Nanobody design against a DUF3297 family protein from Bosea

Target, the DUF3297 family protein or possibly one domain of it: MTETLPDRLSSNPNSPFYNEELLAKDIGVRFKGAEKTNVEEYCVSEGWVRLTAGNAKDRHGNPMTIKLKGTVEPYFRKAD

Starting nanobody, numbered sequentially along the chain: QVQLVESGGGLVQAGGSLRLSCAASGIFSSKLLLAWYRQDPGKQRALVARISPKGRTNYDDSVKGRFTISRDNAKNTVHLQMNSLKPEDTAVYYCNAAELIGRLQYWGQGTQVTVSS

Predicted complex (target, then binder):
Amino acid sequence: MTETLPDRLSSNPNSPFYNEELLAKDIGVRFKGAEKTNVEEYCVSEGWVRLTAGNAKDRHGNPMTIKLKGTVEPYFRKAD
Amino acid sequence: QVQLVESGGGLVQAGGSLRLSCAASGIFSSKLLLAWYRQDPGKQRALVARISPKGRTNYDDSVKGRFTISRDNAKNTVHLQMNSLKPEDTAVYYCNAAELIGRLQYWGQGTQVTVSS
Repeated sequence: MTETLPDRLSSNPNSPFYNEELLAKDIGVRFKGAEKTNVEEYCVSEGWVRLTAGNAKDRHGNPMTIKLKGTVEPYFRKAD
Repeated sequence: QVQLVESGGGLVQAGGSLRLSCAASGIFSSKLLLAWYRQDPGKQRALVARISPKGRTNYDDSVKGRFTISRDNAKNTVHLQMNSLKPEDTAVYYCNAAELIGRLQYWGQGTQVTVSS
């Protein structure tokens, strides 16, 4: 297992941190030691995740997101 | 949340074609990995085809060259064009949407495809 996950990765296809090849590999994120869902983007060095806020939408119908600060541990779920 | 509704299944003779459609409602279908799975009686669902937000596709070897997955992010739909159908393609086909980062998956109710010889 020589694959490594990047410091920052986004599932938003309009983001410069979108990486289609890596995203196809079934990625999970632990945040503050616990599995996190609804993660749109993470950054390990800055210590945050960006989450989709459930089913909430702004007035234009776009999903609302929130940014939480803390220790981020991305991993490949199948290699786990 | 995302709700998925399949359509386009039915009965077709071998050598024929069907086009499966799946309409997604909800707030993030353009950011999801979209797929079609099939289920045979007594077995787990098996991947047939998958398409990423930017259009990268993957196919099971048994359908390569015959099936084409596509997505329309503006209409929140995913399609499976099924050509050169064989009796062994008979199954219930499920639309699937999955988070690219995380564990959440969404499933449709399934649509029956029956291919007669």

All structures and binding outcomes here were computed, and none was tested by experiment.

Round 1 made F28T in the nanobody's CDR1, and predicted affinity stayed about level. Neither version could be placed reliably on the target, so there were no contacts to compare. The starting design remained the current lead.

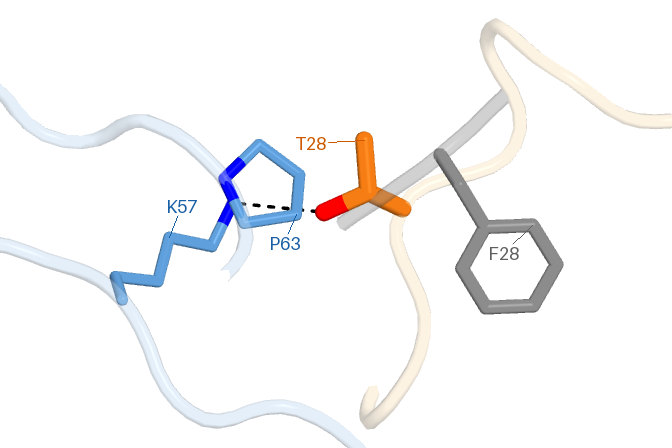
F28T near target K57 and P63, with the old side chain in gray, the new one in orange and target residues in blue. Each close-up shows one of several predicted models, with close polar atoms joined by dashes; the discussion ignores those that don't recur across predictions.

Round 2 tried L104V in CDR3, with no real change in predicted binding. Shortening this hydrophobic side chain left the binding mode unresolved, and the substitution was dropped.

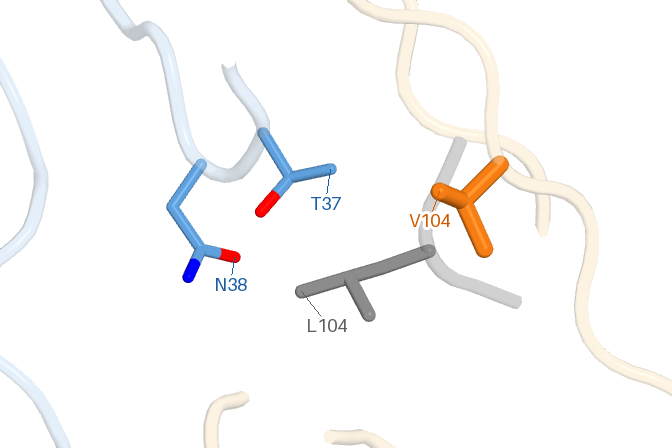
L104V with target T37 and N38.

Round 3 combined G26D+S52L+L100H, one in each CDR, and the modelled interaction was about as strong as before. The nanobody's position on the target was still uncertain, and none of the three was kept.

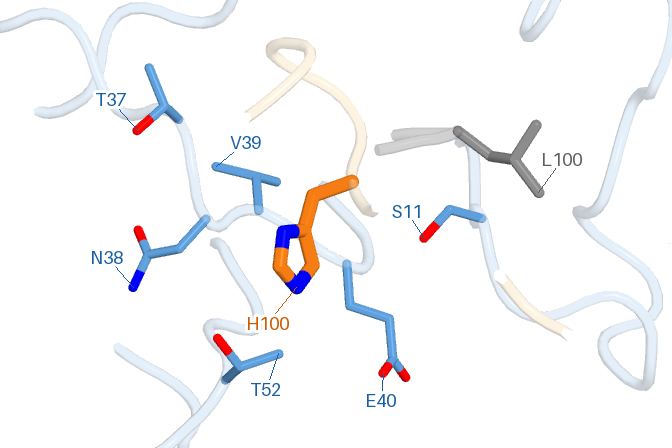
L100H, with the old binder laid onto the new pose, near target S11, N38, V39 and E40.

Round 4 introduced E99F in CDR3, and predicted affinity rose sharply. The complex now had a well-defined arrangement, with the F99 ring lying against target N38 and V39. A broad, uncharged ring probably suited this patch better than a carboxylate, which is costly to shield from water. This design became the current lead.

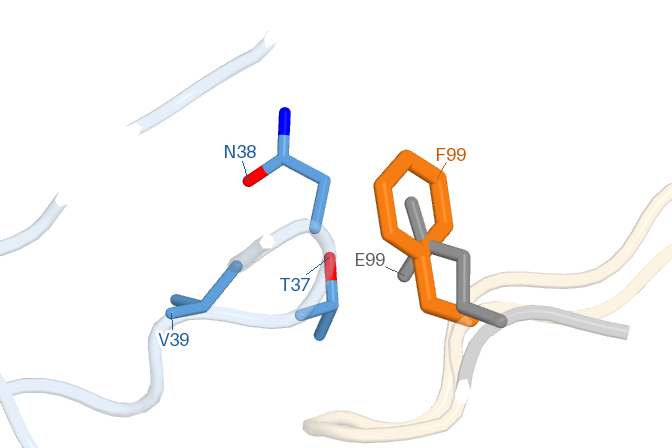
E99F with target T37, N38 and V39.

In round 5, F99L made the modelled interaction much weaker. Leucine reached target N38 but no longer V39. Binder F28 also lost target N55 and K57, and binder P53 lost target Y18, although CDR3 picked up contacts with target S10 and R77. The ring may have helped seat the other loops, and F99 stayed.

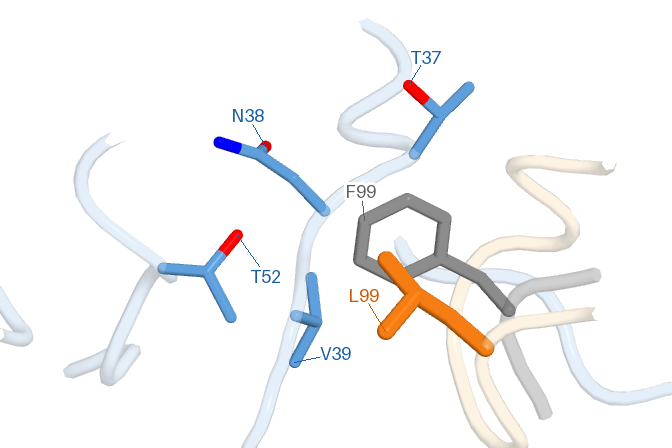
F99L with target T37, N38, V39 and T52.

Round 6 tested K31W in CDR1, which was predicted to bind about as well as the current lead. Lysine had rested against target S11, N12 and E40 and formed a salt bridge with E40. Tryptophan gave up the bridge but added packing on target P13 and P63. Nearby, binder S29 and S30 gained hydrogen bonds while F28 lost its packing. The gains and losses apparently cancelled, and the substitution was not adopted.

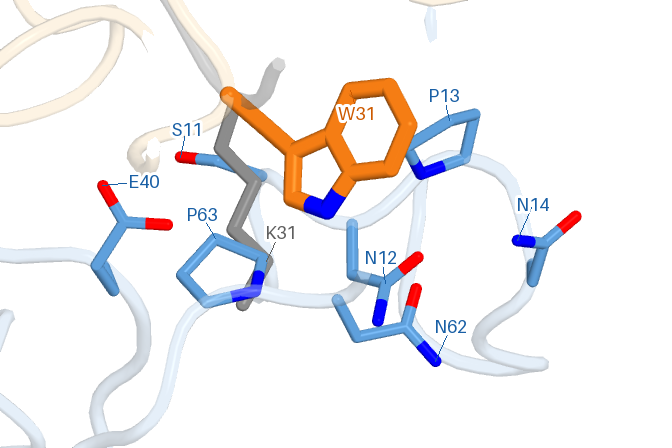
K31W with target S11, N12, P13, E40 and P63.

Round 7 made I101W in CDR3, and predicted affinity fell steeply. Isoleucine had sat in a hydrophobic pocket of target L9, L23, V29, V39 and Y42, with a main-chain hydrogen bond to V39. With tryptophan no reliable complex emerged, suggesting that the indole was too large for the pocket. I101 was retained.

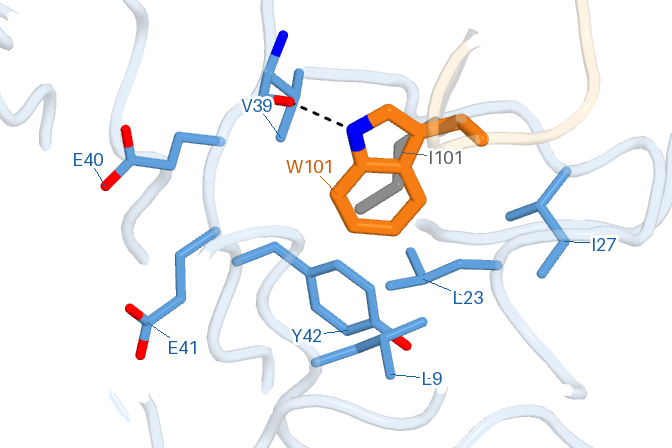
I101W with target L9, L23, I27, V39 and Y42.

The round 8 variant, F99I, was predicted to bind worse. Like leucine, isoleucine kept target N38 and lost V39. Binder F28 again left target N55 and K57, and binder K54 lost a backbone hydrogen bond to target Y18, despite new contacts elsewhere. Hydrophobicity alone did not seem to replace the flat ring, so the current lead stood.

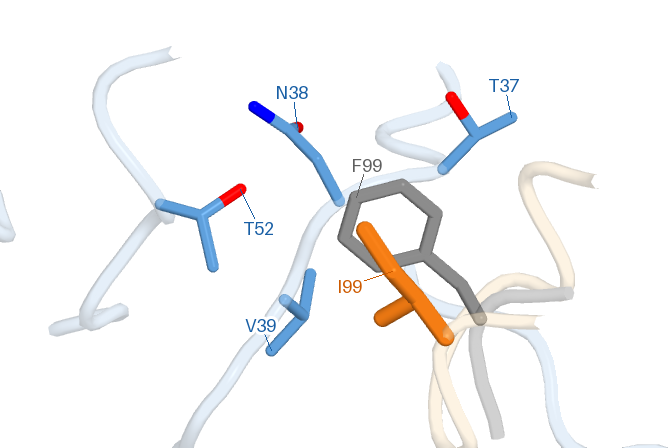
F99I with target T37, N38, V39 and T52.

With F99T in round 9, the modelled interaction got weaker. Threonine formed a hydrogen bond to the backbone of target T37 in place of the ring's packing on N38 and V39, and binder F28 came away from target N55, K57 and P63. The polar contact apparently could not repay the lost packing, and F99 was kept. The contacts did not explain why leucine had fared worse than either isoleucine or threonine.

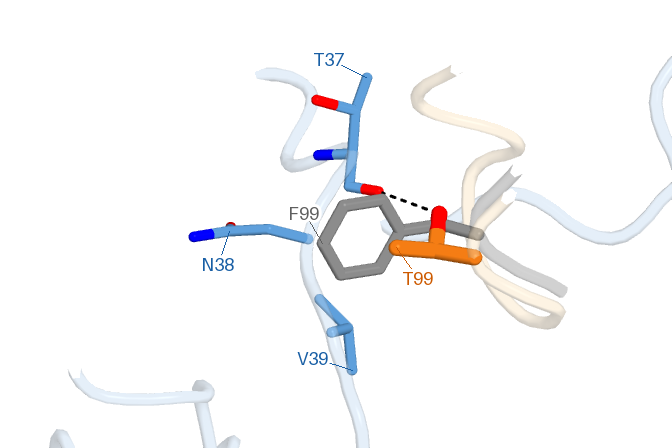
F99T with target T37, N38 and V39.

Round 10 combined K31H+K54R+R103G, and predicted affinity rose. Binder H31 exchanged the salt bridge with target E40 for a hydrogen bond and added packing on target P13 and P63. In CDR2, R54 stayed against target P13 and Y18, bonding to the P13 backbone in place of the earlier bond to Y18. In CDR3, G103 preserved the main-chain hydrogen bond with target T37 while removing a positive charge close to target R77. Less repulsion and broader packing may both have helped, but their shares could not be separated. All three entered the current lead.

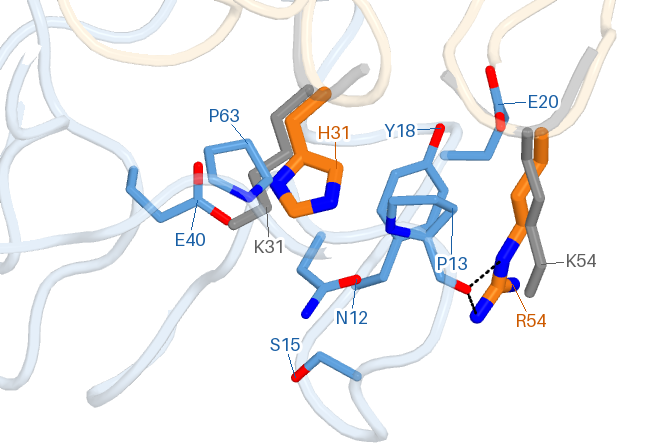
K31H and K54R with target N12, P13, Y18, E40 and P63.

Round 11 brought G26H+F99V+G102M, and the design was predicted to bind far worse. Beforehand, binder G26 had only grazed target G54 and N55, F99 had rested on target N38 and T52, and G102 had paired its backbone with that of target I27. Afterwards the nanobody had no dependable placement. Loss of the ring or crowding at either glycine could have been responsible, and the set was discarded.

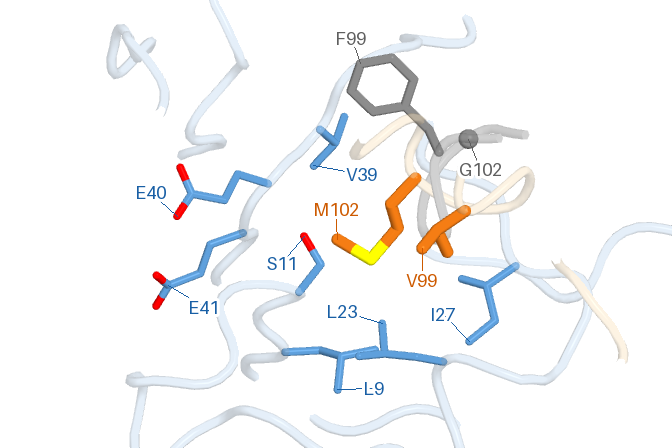
G102M and F99V with target L9, L23, I27 and V39.

Round 12 made G102E alone, and the modelled interaction became far weaker. Where glycine had supported the backbone hydrogen bond to target I27, glutamate left the whole binding mode uncertain. Added bulk, added charge or reduced backbone freedom could each account for this. The current lead kept G102.

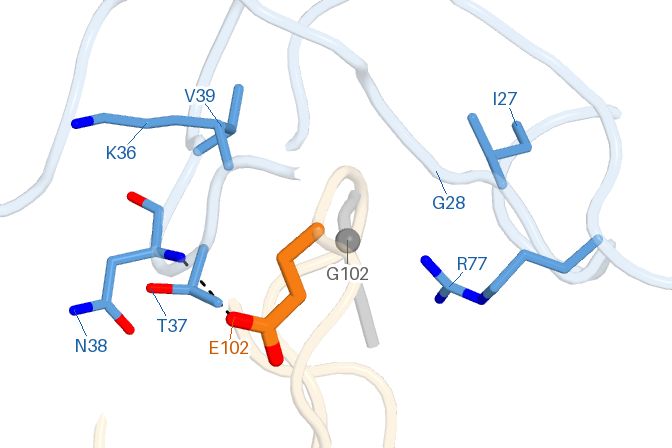
G102E with target I27, G28, T37, V39 and R77.

In round 13, H31Y+L100P+I101L left predicted affinity essentially unchanged. Binder Y31 covered the same surface as histidine plus target T52, with hydrogen bonds to target S11 and N12 instead of E40. P100 touched target S11 and L23, as leucine had. L101 occupied much the same pocket and kept the backbone bond to target V39. These similar contacts probably explained the tolerance, and the set was not carried forward.

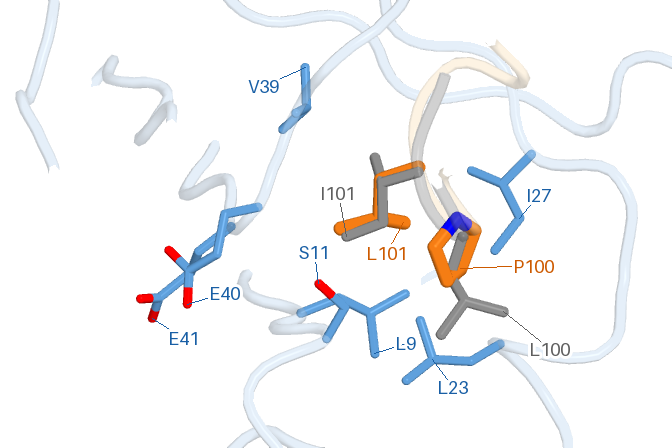
I101L and L100P with target L9, S11, L23, I27 and V39.

Round 14 tried P53V in CDR2, and predicted affinity fell a long way. Proline had nestled against target P13 and Y18, whereas valine met only P13. Binder F28 also lost target K57, while binder I27 gained target N55. Proline often stacks well on aromatic rings and stiffens loops, and either property may have mattered. P53 remained.

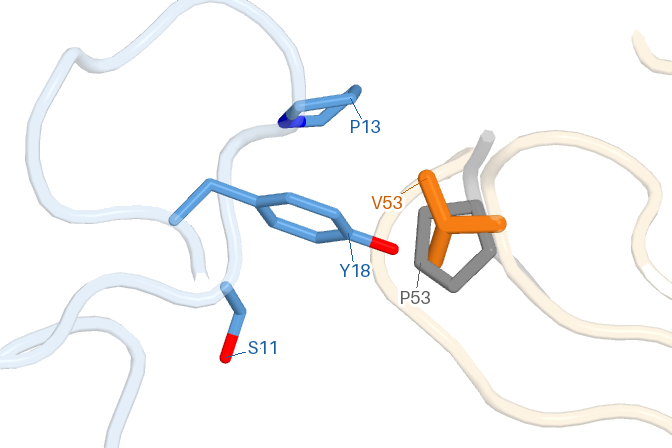
P53V with target S11, P13 and Y18.

Round 15 applied F28T to the current lead, and the result was predicted to bind better. Phenylalanine had spread over target N55, A56, K57 and P63, while threonine touched only K57 and P63. Meanwhile, binder R56 gained a salt bridge with target E21. The smaller residue may have let the nanobody settle in a way that favored CDR2. The same substitution had made no difference in round 1, perhaps because there was then no defined interface to refine. This time it was kept.

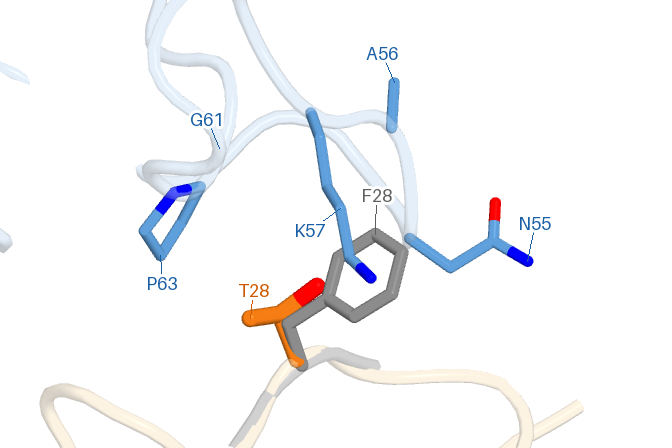
F28T with target N55, A56, K57 and P63.

Round 16 tested I101T, and the modelled interaction weakened greatly. Threonine touched target I27 and V39 but lost L9, S10, L23 and the backbone bond to V39, and binder H31 lost target S11. The side chain was probably too small and polar for the pocket, so the substitution was rejected.

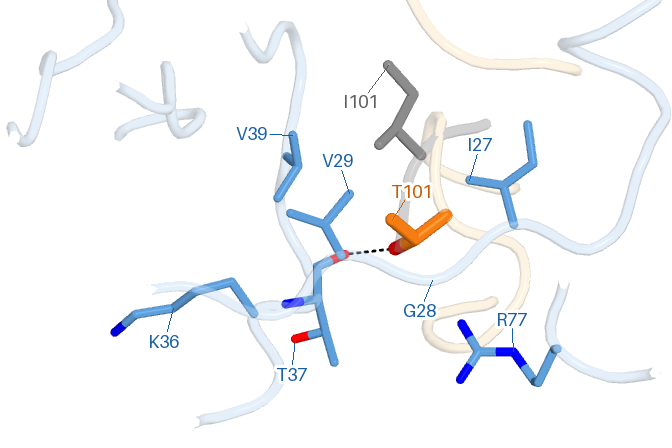
I101T with target I27, V29, T37 and V39.

The best design overall came from round 15. It carried F28T+K31H+K54R+E99F+R103G and was predicted to bind far better than the start, with a well-defined interface.

Its sequence: QVQLVESGGGLVQAGGSLRLSCAASGITSSHLLLAWYRQDPGKQRALVARISPRGRTNYDDSVKGRFTISRDNAKNTVHLQMNSLKPEDTAVYYCNAAFLIGGLQYWGQGTQVTVSS

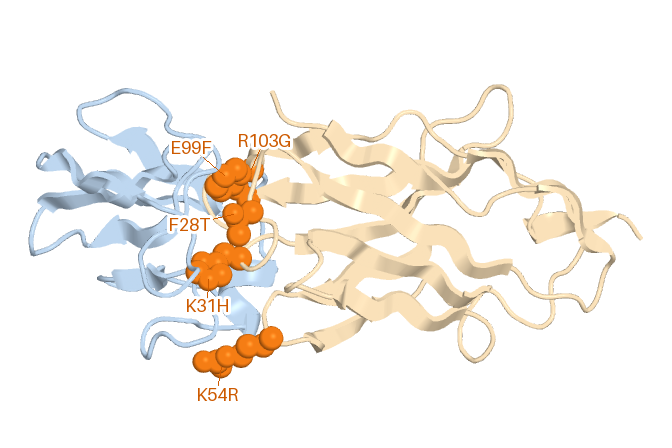
The whole final complex, with the target in pale blue, the binder in pale orange and side chains that differ from the start as orange spheres.

The predictions favored a binder anchored through CDR3. Phenylalanine was the best residue tried at 99, ending up against target N38 and T52. Position 101 called for a medium-sized aliphatic side chain among target L9, L23 and V39: isoleucine served, and leucine was tolerated in combination. Main-chain hydrogen bonds from binder I101, G102 and L104 to target V39, I27 and T37, respectively, tied the loop down.

Outside CDR3, the models favored proline at 53 against target P13 and Y18, and threonine over phenylalanine at 28 once the interface had formed. Position 31 accepted several large side chains near target S11, N12 and E40, while binder S52 and R56 supplied polar partners for target E20 and E21. The predictions argued against replacing the ring at 99, putting a very bulky or a small polar residue at 101, glutamate at 102 and valine at 53. A positive charge beside target R77 may also be worth avoiding, although its removal was never tested alone.